The target is a DUF371 domain-containing protein from archaea of the order Methanomicrobiales. The site addressed by the 90-residue helical minibinder described here is made mostly of loops, with a few side chains contributed by strands.

Target sequence: MTITEVIHCHGHQYVLATHKTTFEVTTEPSLTLQGDCIIGVGADRAGPDLSSEFKRALATDGAVLITTLACDGISVVVRSRGGSGLDLSHQTDLVWRRSPFTCSRTIGVYADHVARTLPRDLIASLQNGAPLEVTLTVLSAVEAVSQSLPS

Starting binder sequence: NLADSGLSEEERKRVSRELKKAVLAGAPFEEFFKYFNILFPKAGEKIGRKAYDELMSNIKKGQIPLSYLEGYSDEEFYDFIQEMVEAMAR

The site combines a nonpolar patch, formed by target P100, F101 and Y110, with a polar region that includes target H19, K20, T21, E24, D93, R97, S99 and R105. In the starting design, helix 5 of the binder spans both parts, while helices 3 and 4 and the loop between them approach the nonpolar patch. All structures and binding outcomes given here come from a structure prediction model, and none has been measured. Each variant is compared with the parent, meaning the best design up to that point, and only a replacement that improves on the parent is carried forward.

The first variant, Y to V at position 68 in binder helix 4, is predicted to be advantageous. The tyrosine rests against target P100 and Y110, and the valine keeps both partners, so the contacts alone do not explain the gain. A compact, branched side chain may fit beside these two rings more easily than another bulky ring does. This variant becomes the parent.

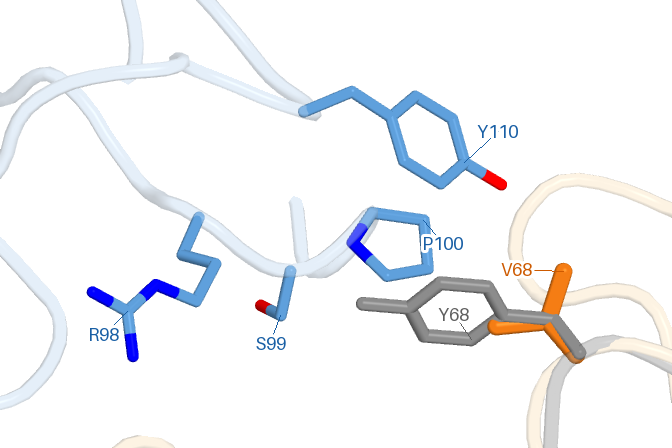
Y to V at position 68 near target R98, S99, P100 and Y110, with the old side chain in gray, the new one in orange and target residues in blue. Each close-up shows one of several predicted models, with close polar atoms joined by dashes; the description keeps to bonds found in a majority of the models.

Changing R to H at position 90, the binder's C-terminal residue, gives a variant that comes out behind in the prediction. Arginine forms salt bridges with target E24 and D93, although it also lies against the like-charged target R105. Histidine, shorter and mostly neutral, retains only the R105 contact, and binder Q63 loses its hydrogen bond to the backbone of target P100. Pairing with the two acids appears to be worth more than relief from the neighboring positive charge, and R90 stays.

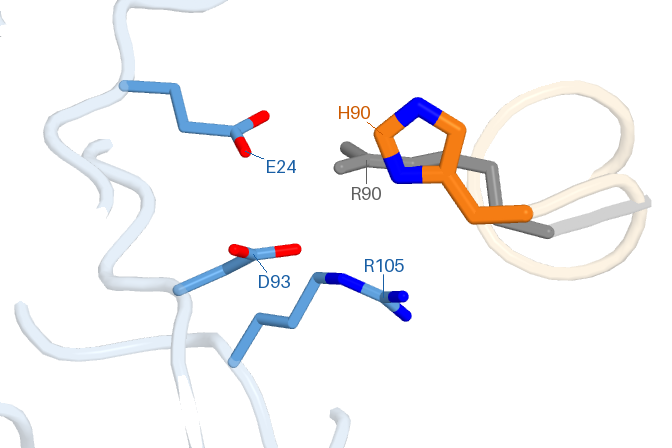
R to H at position 90, with target E24, D93 and R105.

The replacement P to D at position 65, in the binder loop preceding helix 4, is predicted to be tolerated. Proline only grazes target P100 and Y110, and aspartate finds no lasting partner. Nearby contacts are traded: among other changes, binder N58 engages target F101 and the T102 backbone, while binder Q63 gives up its hydrogen bonds to target P100 and T102. The gains and losses may cancel, and the parent keeps its proline.

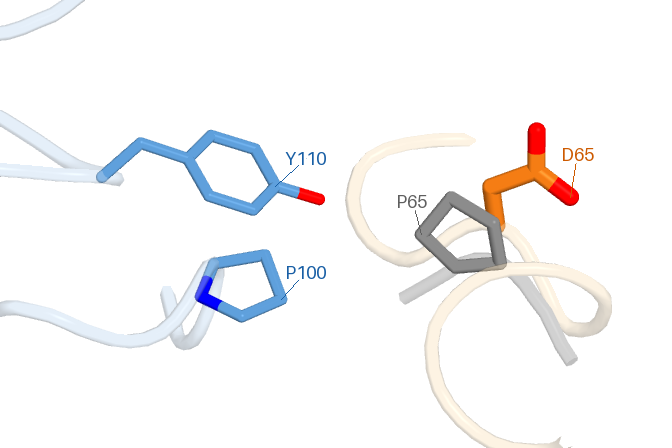
P to D at position 65, shown beside target P100 and Y110.

In the same loop, I to K at position 64 comes out level with the parent in the prediction. Isoleucine makes a nonpolar contact with target P100, whereas lysine hydrogen bonds to that residue's backbone, and the binder settles into a shifted position. Binder Y72 now reaches target P100 and binder E76 reaches target Y110, at the expense of the hydrogen bonds from binder Q63 and the contact of binder V68 with P100. The new arrangement seems to recover about as much as it sacrifices, and it is not carried forward.

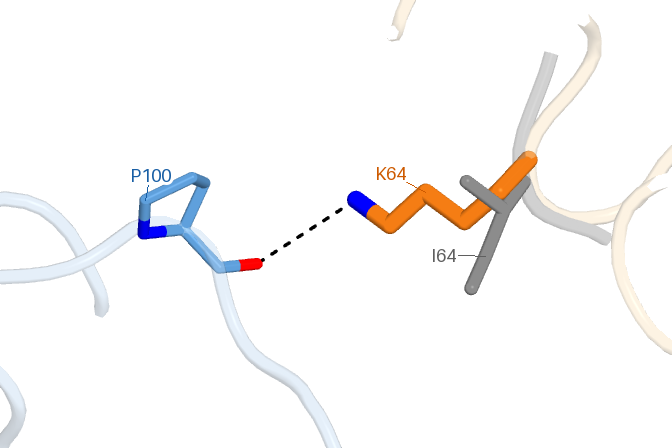
I to K at position 64 near target P100, with the old binder superimposed on the new pose.

A to I at position 87, in helix 5, has little effect on the predicted outcome. Both side chains lie against target F101. With the larger one, binder N58 and F80 also meet that ring, but binder E83 loses its hydrogen bond to target S99 and its packing against target R97, and binder V68 parts from target Y110. Extra coverage of the phenylalanine may thus be offset by a looser fit elsewhere. Alanine is retained.

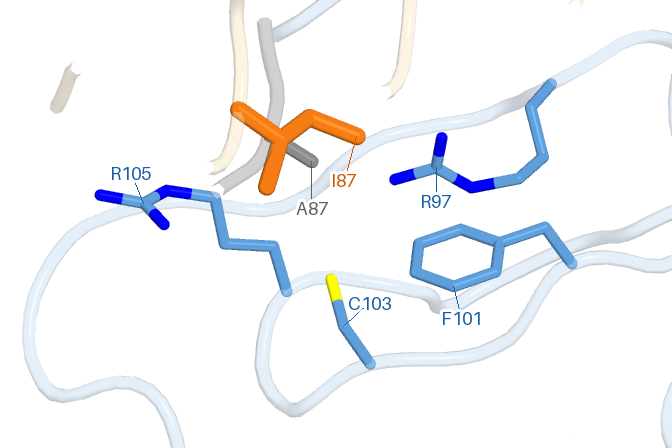
A to I at position 87, among target R97, F101, C103 and R105.

A charge reversal in helix 3, E to K at position 54, is predicted to stabilize the complex. In the parent, glutamate makes only marginal contact with target F101 and T102, whereas lysine lies against F101. Binder N58 gains a hydrogen bond to the backbone of target T102, and binder Q63 moves its backbone partner from target P100 to G85. The longer hydrocarbon stretch of lysine is plausibly a better neighbor for an aromatic ring than a carboxylate is. K54 joins V68 in the parent.

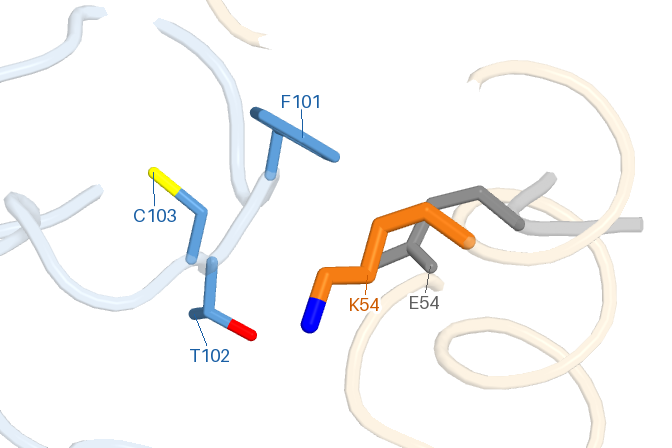
E to K at position 54, with target F101, T102 and C103.

The same reversal in helix 5, E to K at position 83, is predicted to be severely damaging. Glutamate here hydrogen bonds to target T21 and S99, sits against target T22 and R97, and forms a salt bridge with R97. The lysine variant cannot be placed on the target with confidence, so its contacts are unknown. Lysine cannot accept hydrogen bonds from the two hydroxyls and would bring a positive charge up to the arginine, which probably accounts for the loss. The parent is unchanged.

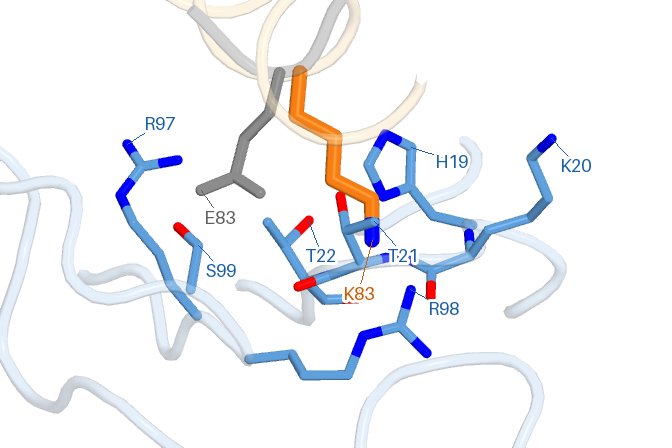
E to K at position 83, with the variant overlaid on the parent's pose near target T21, T22, R97 and S99.

With M to L at position 88, near the end of helix 5, the prediction is essentially unchanged. Methionine just brushes target F101 in the parent, and leucine has no consistent contact with the target. Binder K54 takes over from N58 in bonding to the backbone of target T102, and binder I64 loses touch with target F101. Position 88 appears peripheral to the interface, and methionine remains.

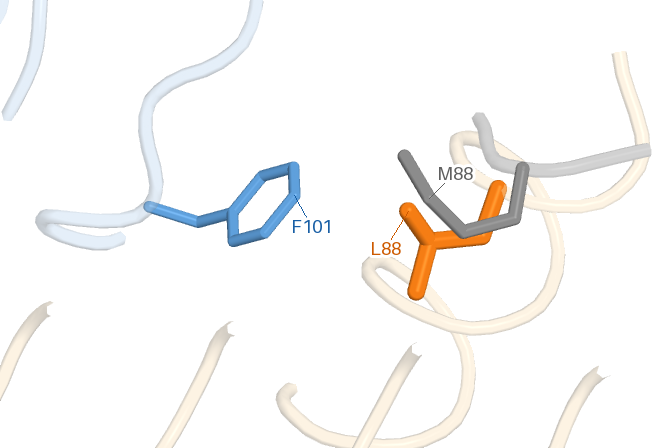
M to L at position 88, shown with target F101.

The variant carrying V to M at position 68 comes out far behind in the prediction. Methionine touches target P100 and Y110 just as valine does, so the contacts offer no explanation for so large a drop. Since valine also outperforms tyrosine, one reading is that the space suits a short side chain and that longer ones, whether flexible or aromatic, disturb the seating of helix 4. Valine is kept.

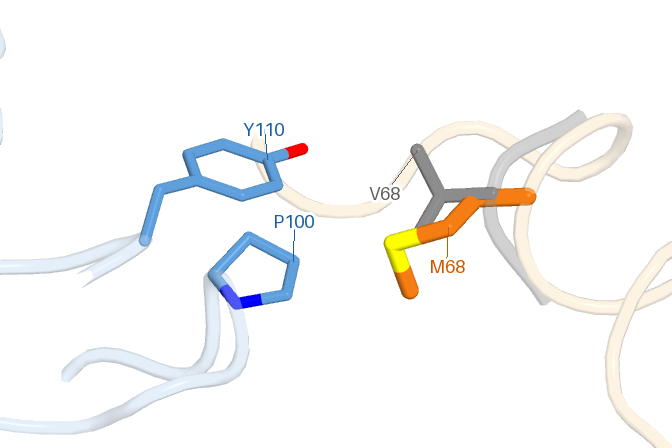
V to M at position 68, next to target P100 and Y110.

M to R at position 84, in helix 5, is predicted to destabilize the complex greatly. Methionine supplies a nonpolar surface for target F101, and with arginine no reliable bound arrangement emerges. A likely cause is the cost of removing water from a charged group where the helix closes over the aromatic ring. The replacement is discarded.

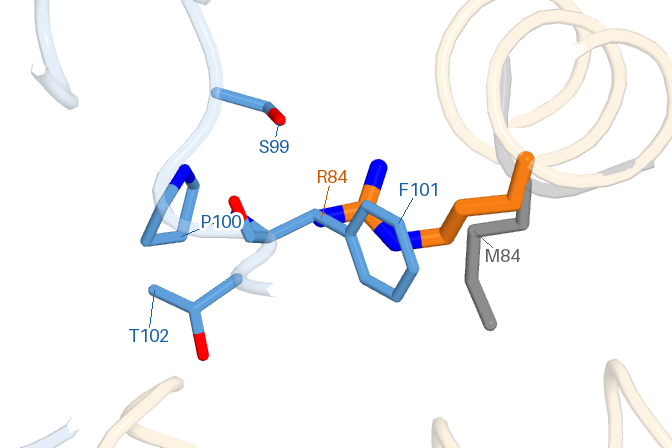
M to R at position 84, with the variant placed on the parent's pose beside target S99, P100, F101 and T102.

Replacing E with W at position 83 puts the variant far behind the parent in the prediction. The glutamate's bonds to target T21, S99 and R97 depend on its carboxylate, and the tryptophan variant has no well-defined position on the target. Because tryptophan is uncharged, repulsion cannot be the only way to upset this position. Loss of the acid, which the lysine variant shares, is the simplest common cause, and the bulk of the indole may add to it. E83 stays in place.

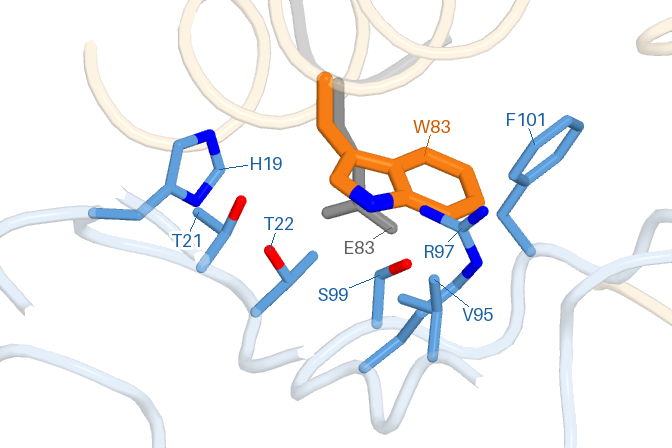
E to W at position 83, with the variant superimposed on the parent's pose among target H19, T21, T22, R97, S99 and F101.

The replacement M to I at position 84 comes out ahead in the prediction. Isoleucine contacts target F101 as methionine does, and the only other difference is a lost hydrogen bond between binder Q63 and the backbone of target G85. The gain is therefore not evident from the contacts. Together with the arginine result, it suggests that this position needs a nonpolar side chain and that a stiffer, branched one fits the ring better. The parent now carries K54, V68 and I84.

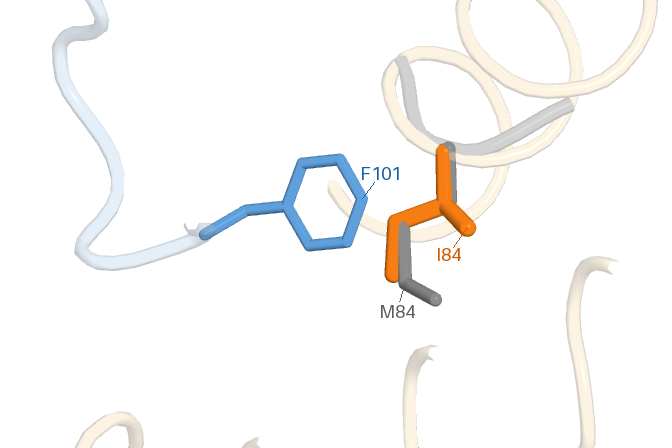
M to I at position 84, alongside target F101.

A to D at position 87 is predicted to be neutral. Alanine touches only target F101, while aspartate keeps that contact, adds target C103, and forms salt bridges with target R97 and R105. These additions bring no clear benefit, perhaps because partly burying a carboxylate and giving up a strong helix former cost about as much as the ion pairs return. The parent keeps A87.

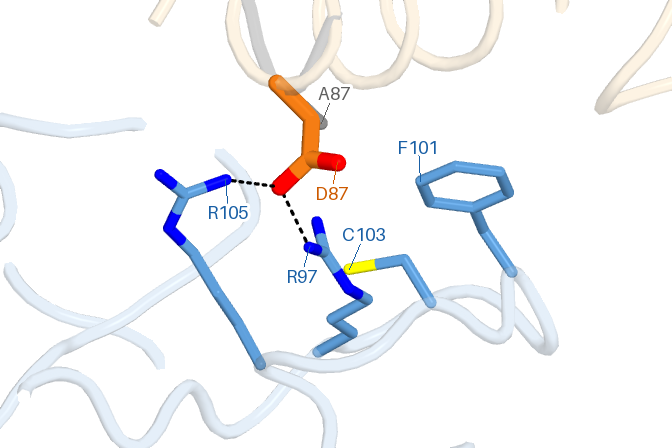
A to D at position 87, with target R97, F101, C103 and R105.

Lengthening an amide in helix 3, N to Q at position 58, leaves the variant on a par with the parent in the prediction. Both residues lie against target F101 and hydrogen bond to the backbone of target T102. Glutamine also bonds to the T102 side chain, but binder K54 loses contact with target C103 and binder Q63 with target G85. The extra methylene seems to redistribute contacts without improving the overall fit, so asparagine is retained.

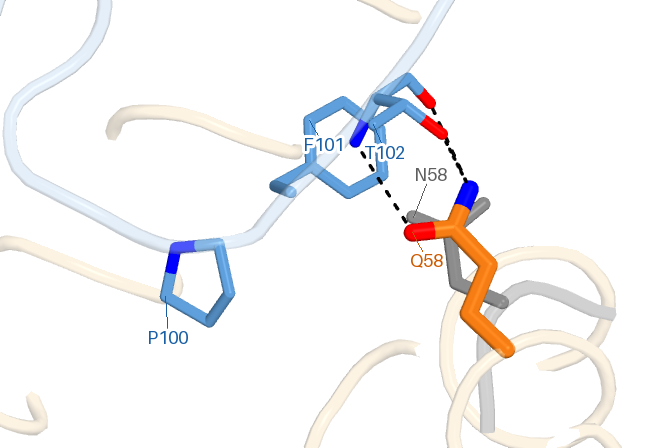
N to Q at position 58, near target P100, F101 and T102.

E to D at position 83 is predicted to be tolerated. The shorter acid preserves the salt bridge with target R97 but lacks the glutamate's hydrogen bonds to target T21 and S99 and its close packing, and binder A87 no longer touches target F101. Set beside the lysine and tryptophan variants, this suggests that the negative charge facing R97 matters more than the surrounding hydrogen bonds. With no gain to carry forward, glutamate remains.

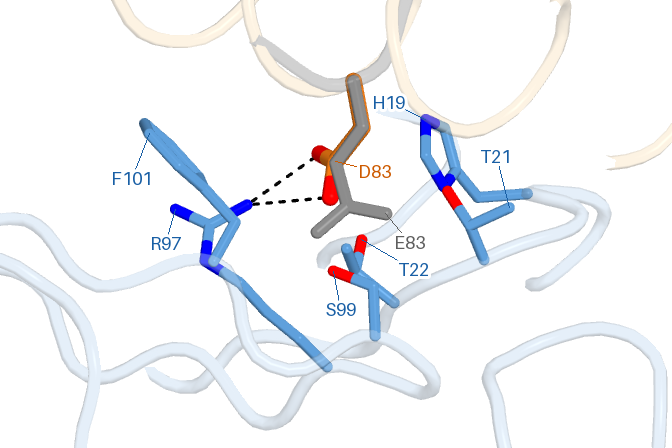
E to D at position 83, among target H19, T21, T22, R97, S99 and F101.

For P to F at position 65, the prediction shows no appreciable change. The parent's proline is at the very edge of contact with target Y110, and phenylalanine, despite its size, does not settle against the target. Binder V68 also loses its contact with target P100. As neither an acid nor an aromatic ring finds a partner here, this loop position probably contributes little directly. The replacement is not adopted.

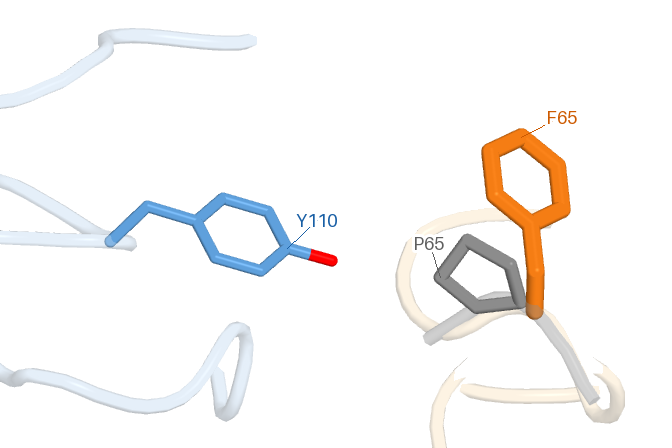
P to F at position 65, shown with target Y110.

The variant with K to I at position 54 comes out even with the parent in the prediction. Isoleucine rests against target F101 and C103, the same residues that lysine meets. A positive charge thus seems unnecessary, and the earlier gain over glutamate more likely reflects added nonpolar contact, removal of the acid, or both. Lysine stays in the parent.

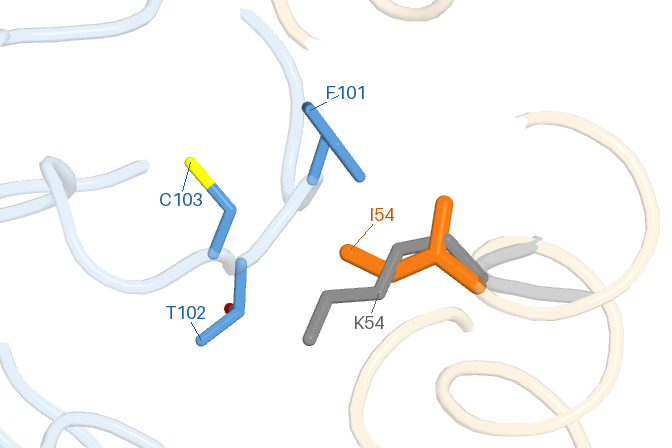
K to I at position 54, beside target F101, T102 and C103.

I to R at position 64 is predicted to be strongly destabilizing. In the parent, isoleucine covers both target P100 and F101, and the arginine variant yields no trustworthy model of the complex. A large charged group probably suits this nonpolar patch poorly. Charge alone is an incomplete explanation, however, since lysine is tolerated here in an earlier parent, where the binder shifts. That adjustment may be unavailable to arginine or to the present parent. Isoleucine is kept.

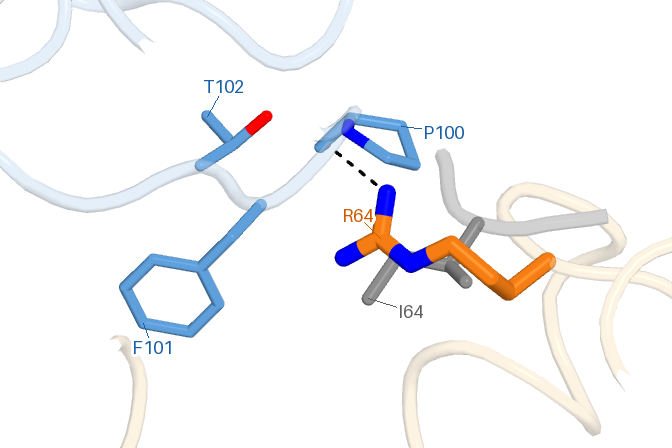
I to R at position 64, with target P100, F101 and T102.

The best design overall combines three replacements: Y to V at position 68, E to K at position 54, and M to I at position 84. It comes out far ahead of the starting design in the prediction, and its interface is modelled with confidence.

Final binder sequence: NLADSGLSEEERKRVSRELKKAVLAGAPFEEFFKYFNILFPKAGEKIGRKAYDKLMSNIKKGQIPLSVLEGYSDEEFYDFIQEIVEAMAR

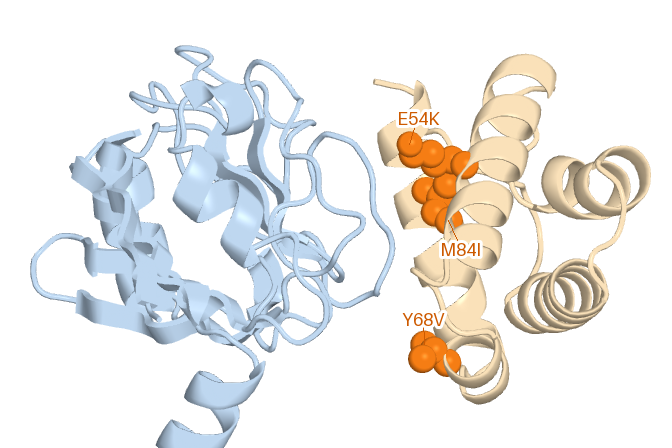
The whole final complex, with the target in pale blue, the binder in pale orange and the side chains that differ from the start as orange spheres.

Against this target, the predictions favor a binder that surrounds target P100 and F101 with well-fitted nonpolar surface. Branched side chains serve best among those tried, with isoleucine at binder positions 64 and 84 and valine at 68. Position 54 does better with lysine or isoleucine than with glutamate, and an amide of either length at position 58 can bond to the backbone of target T102. On the polar side, the predictions favor an acid at binder position 83 facing target R97, and an arginine at position 90 reaching target E24 and D93. Binder D79, F80 and E86 add contacts with target K20, S99 and H19, respectively, although their importance is untested.

The replacements to avoid, as predicted, are those that remove the acid at binder position 83, put arginine at 64 or 84, place a longer side chain at 68, or give up the salt bridges at 90. Positions 65, 87 and 88 accept the residues tried without benefit, even where new salt bridges appear. The predictions favor keeping the charge pairs at positions 83 and 90 while refining the shape of the side chains around the target's proline and phenylalanine.